Exploring a minibinder for holo-[acyl-carrier-protein] synthase

The target is holo-[acyl-carrier-protein] synthase from a Clostridiaceae bacterium, an enzyme that activates acyl carrier protein. The site is a largely helical surface where arginines border a hydrophobic patch.

The target sequence, possibly a single domain: MAVYSGIDTIRVSRIDALYKRRGPEFLSRIYTPEEMRYCQSKAKGMMESLAARFAAKEAVSKALGTGIWQRGVRFTDIEIVMEQDGRPTVSLSRGAHQVFLELGGHSISVSMTHDGDMAMAVCVIEYLASDKDGGLF

The starting binder, 63 residues long: DVDPLIDRAMSALLNMSDEDFEKNADKLLELFEEAKRKSKDPENREDFEDLIEFVKRLQKELQ

Every structure and binding effect here is computed, not measured. Each candidate makes one mutation in the working design, the best binder so far.

Problem: Binder P4, in the first helix, has no steady contact with the target. Is predicted binding preserved, improved or reduced following P4E?

Solution: Improved, and P4E joins the working design. The glutamate rests against target W69, which also gains packing from binder D3 and a hydrogen bond from binder D7, while losing binder R8. Replacing proline may let this end of the helix settle around the tryptophan.

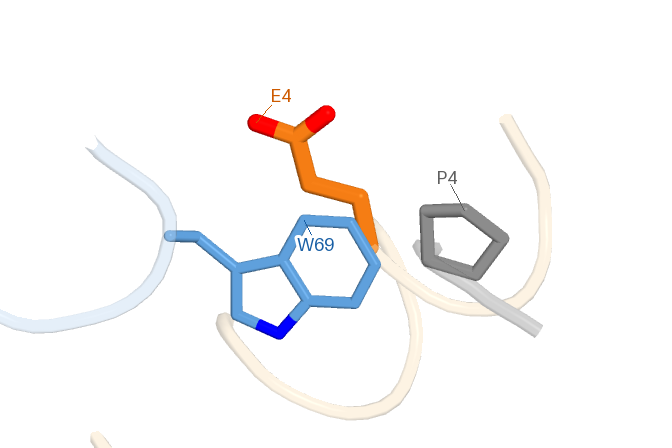
P4E beside target W69, with the old side chain gray, the new one orange and target residues blue. These views use one predicted model apiece and draw its polar contacts as dashes; a bond that most other predictions lack is treated as absent in the text.

Problem: Binder E46, in the third helix, holds target R21 through a salt bridge and a backbone hydrogen bond. After E46R, does predicted binding go down?

Solution: Yes, sharply. Both links vanish, and the new arginine sits near target R22, probably turning attraction into repulsion.

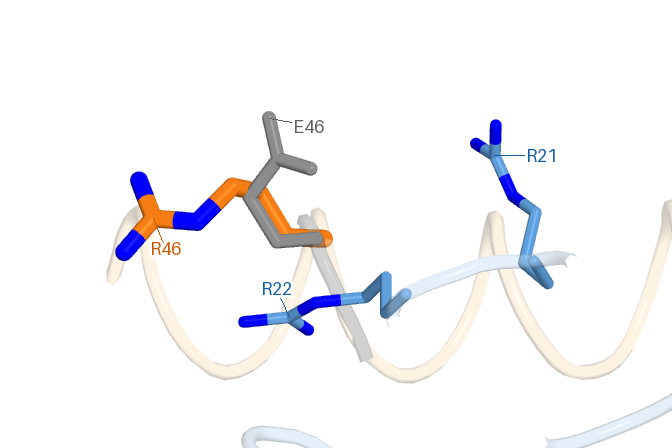
E46R with target R21 and R22.

Problem: E46Q gives that same partner of target R21 a neutral side chain of similar size. True or false: this candidate is predicted to bind less tightly than the working design.

Solution: True, by a wide margin. Glutamine makes no lasting contact, and binder D47 loses its salt bridge to target R22. The negative charge itself seems to matter.

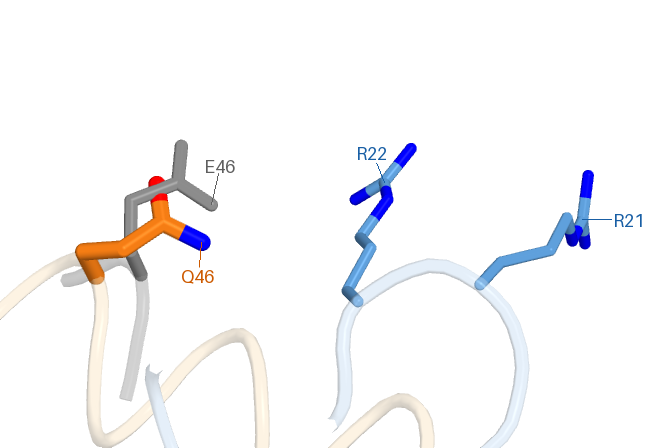
E46Q with target R21 and R22.

Problem: Binder D7, in the first helix, forms a salt bridge with target R29 and both touches and hydrogen-bonds to target W69. Would D7T likely compromise the binder's hold?

Solution: Yes, the predicted hold weakens. Threonine lies against target R29, W69 and F75, but makes neither polar link. That packing, even with a new salt bridge from binder E4 to target R74, apparently cannot compensate.

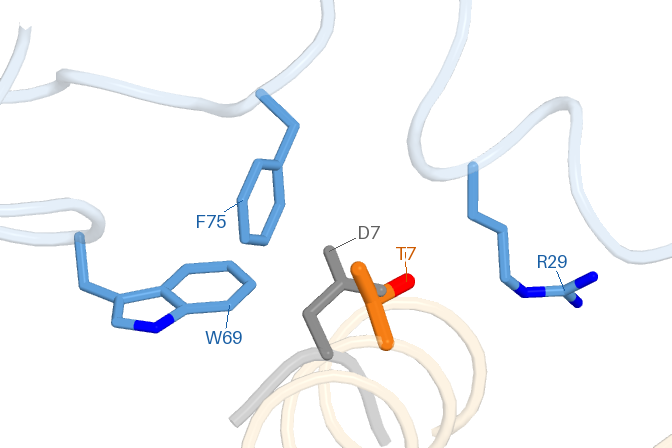
D7T with target R29, W69 and F75.

Problem: Binder F54, in the third helix, nestles against target R14, A17 and L18. Does F54H preserve, improve or reduce predicted binding?

Solution: It greatly reduces it, and the binder can no longer be placed reliably. The smaller, more polar histidine is probably a poor match for this greasy spot.

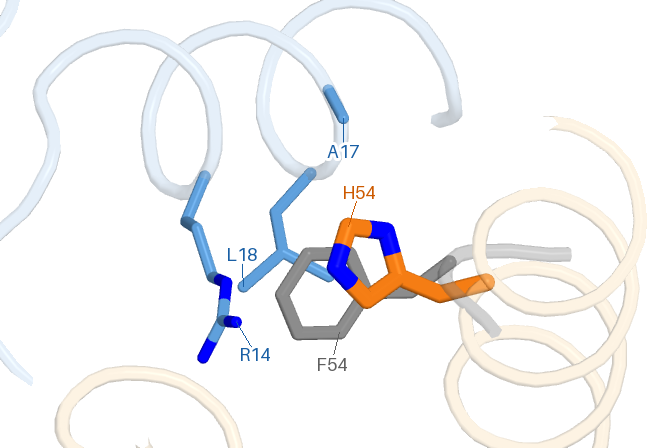
F54H with target R14, A17 and L18.

Problem: Binder M10 reaches from the first helix to target L18, F26 and I30. Does computed binding fall after M10E?

Solution: Yes, steeply, leaving no dependable model of the complex. The likely cause is the cost of burying a charge among hydrophobic side chains.

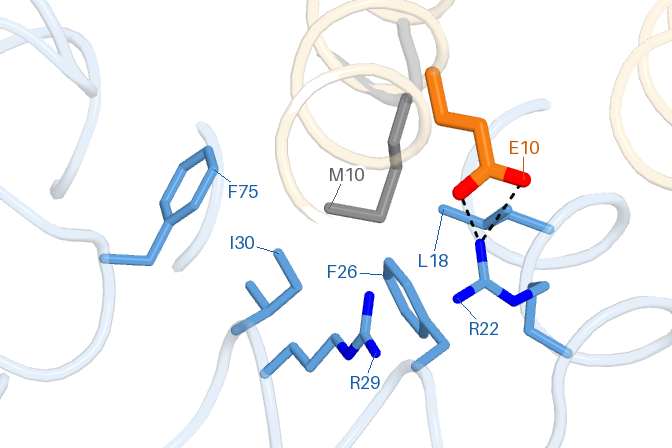
M10E with target residues including L18, F26 and I30.

Problem: Binder E49, in the third helix, leans on target R21. True or false: E49K loosens predicted binding.

Solution: True, and by a lot. Lysine brings a positive charge close to target R21, and binder E46 loses its backbone hydrogen bond to that arginine. Repulsion plausibly unsettles the area.

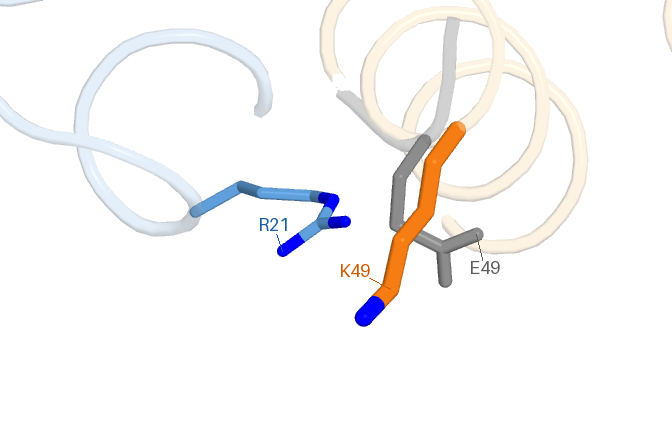
E49K with target R21.

Problem: Binder D50, in the third helix, forms salt bridges with target R21 and R22 and packs against both, as well as target F26. Would D50S be expected to weaken the grip?

Solution: Yes, the modelled grip is far weaker. Serine keeps only the contact with target F26, and binder E46 and E49 also let go of target R21. The aspartate appears to organize a whole network.

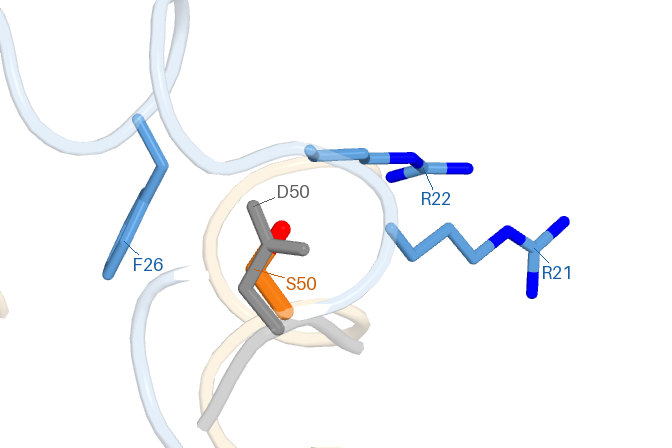
D50S with target R21, R22 and F26.

Problem: Binder L58, late in the third helix, touches target R14. Is predicted binding preserved, improved or reduced with L58F?

Solution: Reduced. The ring reaches target S13, R14 and A17, but binder M10 loses target L18 and binder D50 stops packing against target R22. The extra bulk may shift the binder off more useful contacts.

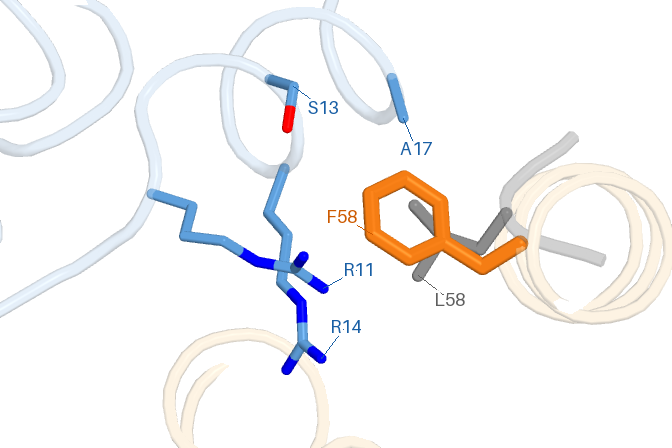
L58F with target R11, S13, R14 and A17.

Problem: F54Y adds a hydroxyl to the binder ring that meets target R14, A17 and L18. Does predicted binding go down?

Solution: Yes, a long way. Tyrosine hydrogen-bonds to the backbone of target R14 and still touches the other two, but binder M10 and L14 lose target L18 and I10, respectively. Accommodating the hydroxyl seems to disturb nearby packing; as with histidine, a more polar ring fares poorly.

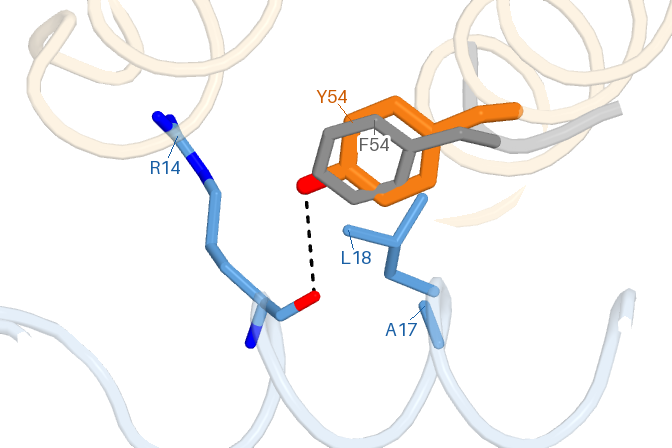
F54Y with target R14, A17 and L18.

Problem: E49Q removes the charge from binder E49, which lies against target R21. True or false: this candidate is predicted to bind less tightly.

Solution: False; it is predicted to bind more tightly, and E49Q joins P4E in the working design. Glutamine still touches target R21, while binder D50 stops packing against that arginine. The contacts do not explain the gain, though this position evidently accepts a neutral amide far better than lysine.

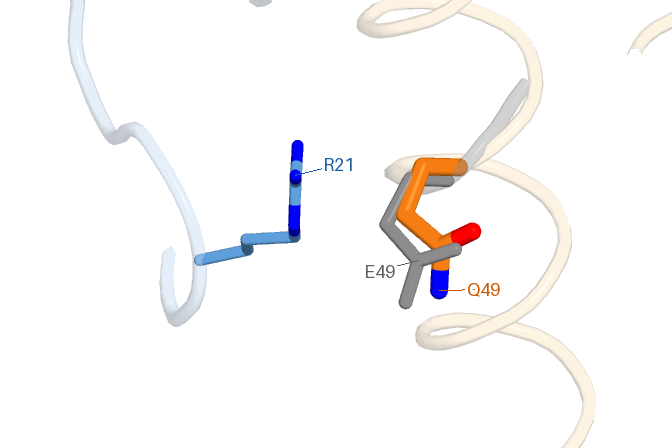
E49Q with target R21.

Problem: With Q49 in the binder, its E46 still has a salt bridge and a backbone hydrogen bond to target R21. Would E46R likely compromise the hold in this setting?

Solution: Yes, the predicted loss is again large. Arginine presses against target R22, presumably at an electrostatic cost, and a new salt bridge from binder E53 to target R21 does not rescue it.

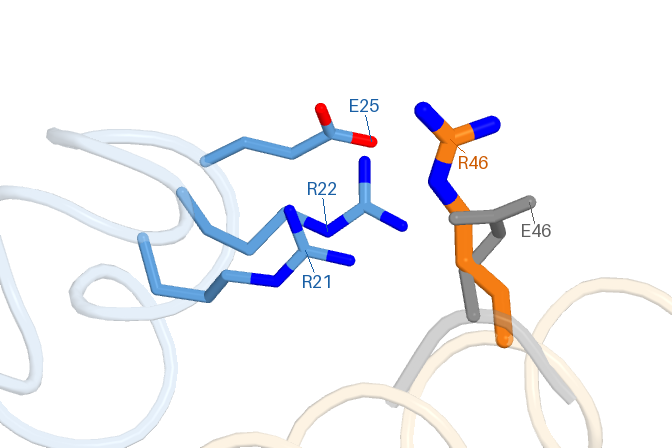
E46R with target R21, R22 and E25.

Problem: Binder E43, in the third helix, forms a salt bridge with target R22. Does E43K preserve, improve or reduce computed binding?

Solution: It roughly preserves it, and the working design keeps E43. The bridge disappears and lysine sits near the positive target R29, so the contacts leave this tolerance unexplained.

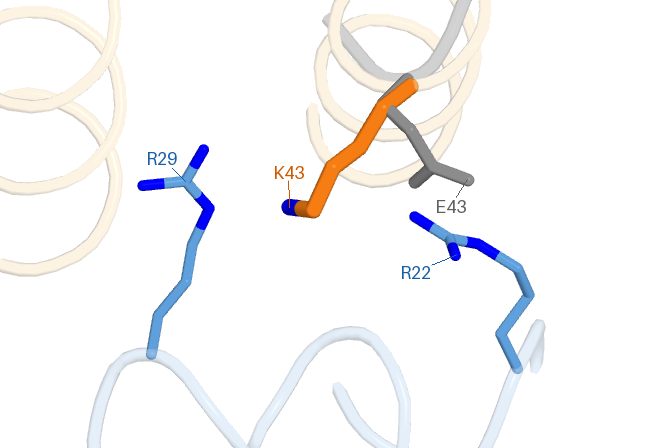
E43K with target R22 and R29.

Problem: Binder N15, at the end of the first helix, hydrogen-bonds to target E58. After N15H, does predicted binding drop?

Solution: No, it rises, and N15H is carried forward. Histidine hydrogen-bonds to target D8 and fits against target D8, I10, F54 and E58. Its ring probably suits this mixed surface by adding packing while still offering a polar link.

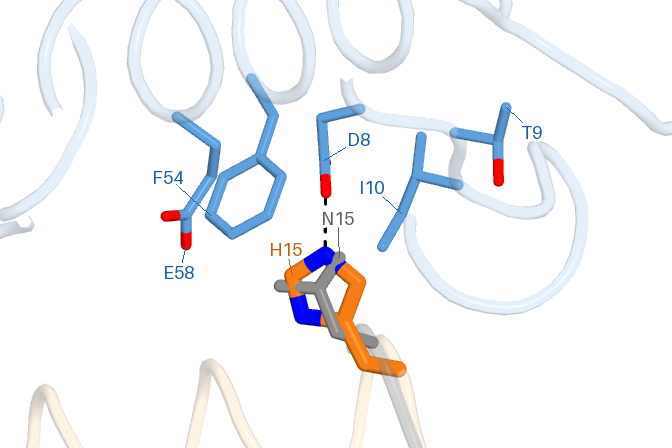
N15H with target D8, T9, I10, F54 and E58.

Problem: Binder R8, in the first helix, only grazes target I68, W69 and Q70. True or false: R8K weakens predicted binding.

Solution: False; predicted binding is about equal, and R8 stays. Lysine just brushes target I68 and W69, and a swap that conserves charge at the rim probably changes little.

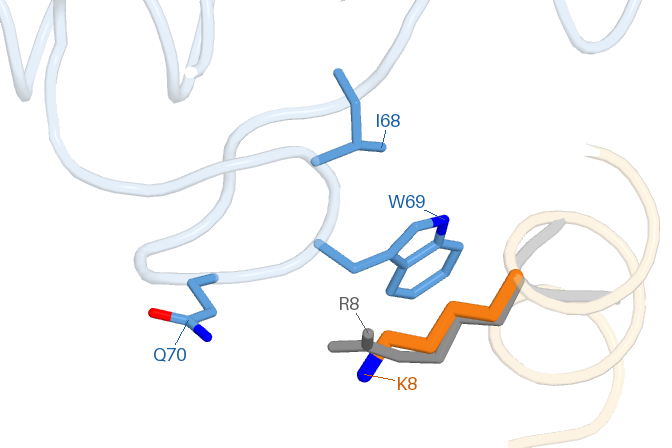
R8K with target I68, W69 and Q70.

Problem: Binder M16, in the loop after the first helix, makes a backbone hydrogen bond to target R14. Would M16E be expected to loosen the hold?

Solution: Yes, the computed hold is much weaker. The backbone bond survives, and losing the contact between binder D1 and target W69 hardly explains so large a drop. Methionine may help support the binder's own fold.

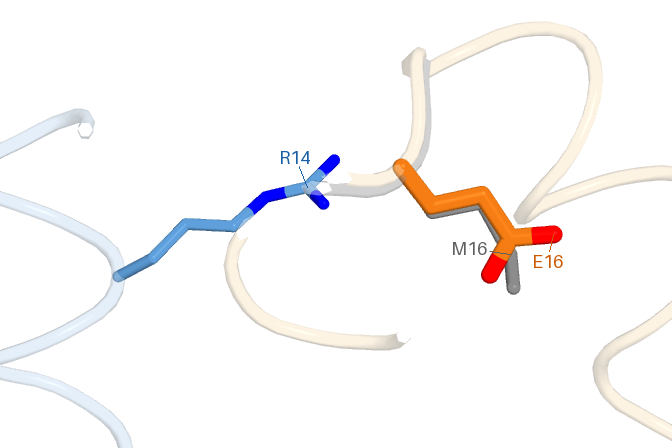
M16E with target R14.

Problem: Binder L13, in the first helix, also hydrogen-bonds to target R14 through its backbone. Is predicted binding preserved, improved or reduced following L13Q?

Solution: Greatly reduced, with no trustworthy bound arrangement. Glutamine has the same backbone, so leucine's side chain may be needed to pack the binder's core.

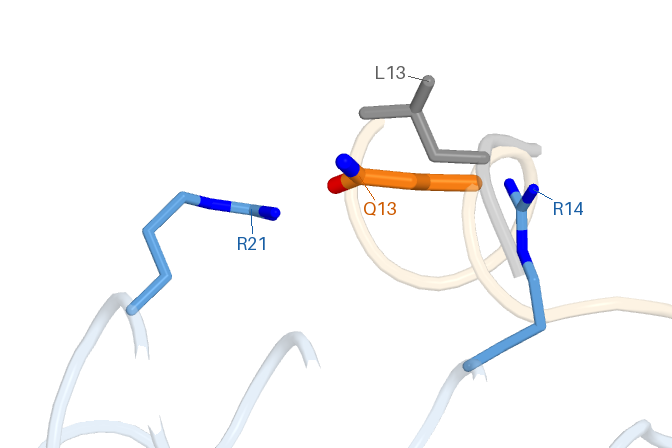
L13Q with target R14 and R21.

The best design overall carries P4E, N15H and E49Q. It is predicted to bind far better than the starting binder, with a confidently modelled interface.

Its sequence: DVDELIDRAMSALLHMSDEDFEKNADKLLELFEEAKRKSKDPENREDFQDLIEFVKRLQKELQ

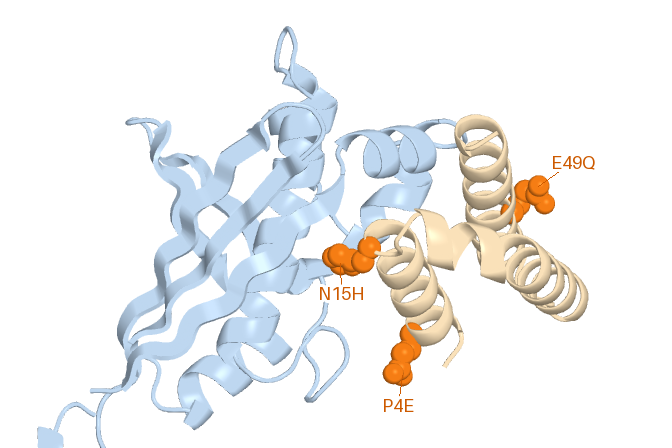
The final complex, with the target pale blue, the binder pale orange and the side chains from P4E, N15H and E49Q as orange spheres.

Against this target, the predictions favor a hydrophobic center flanked by acids. Binder M10, L14 and F54 cover the patch around target L18, and the changes tried argue for keeping methionine at 10 and phenylalanine at 54. Binder D7, E46 and D50 supply negative charge for target R29, R21 and R22. Along the binder's edges, the favored choices are glutamate at 4 beside target W69, histidine at 15 beside target D8, and neutral glutamine at 49, while positions 8 and 43 tolerate lysine.

The predictions also favor keeping binder L13 and M16, even though they meet the target through their backbones. The things to avoid in the binder are positive charge at 46 or 49, loss of the acid at 7, 46 or 50, a charge at 10, a more polar ring at 54, and the added bulk of phenylalanine at 58.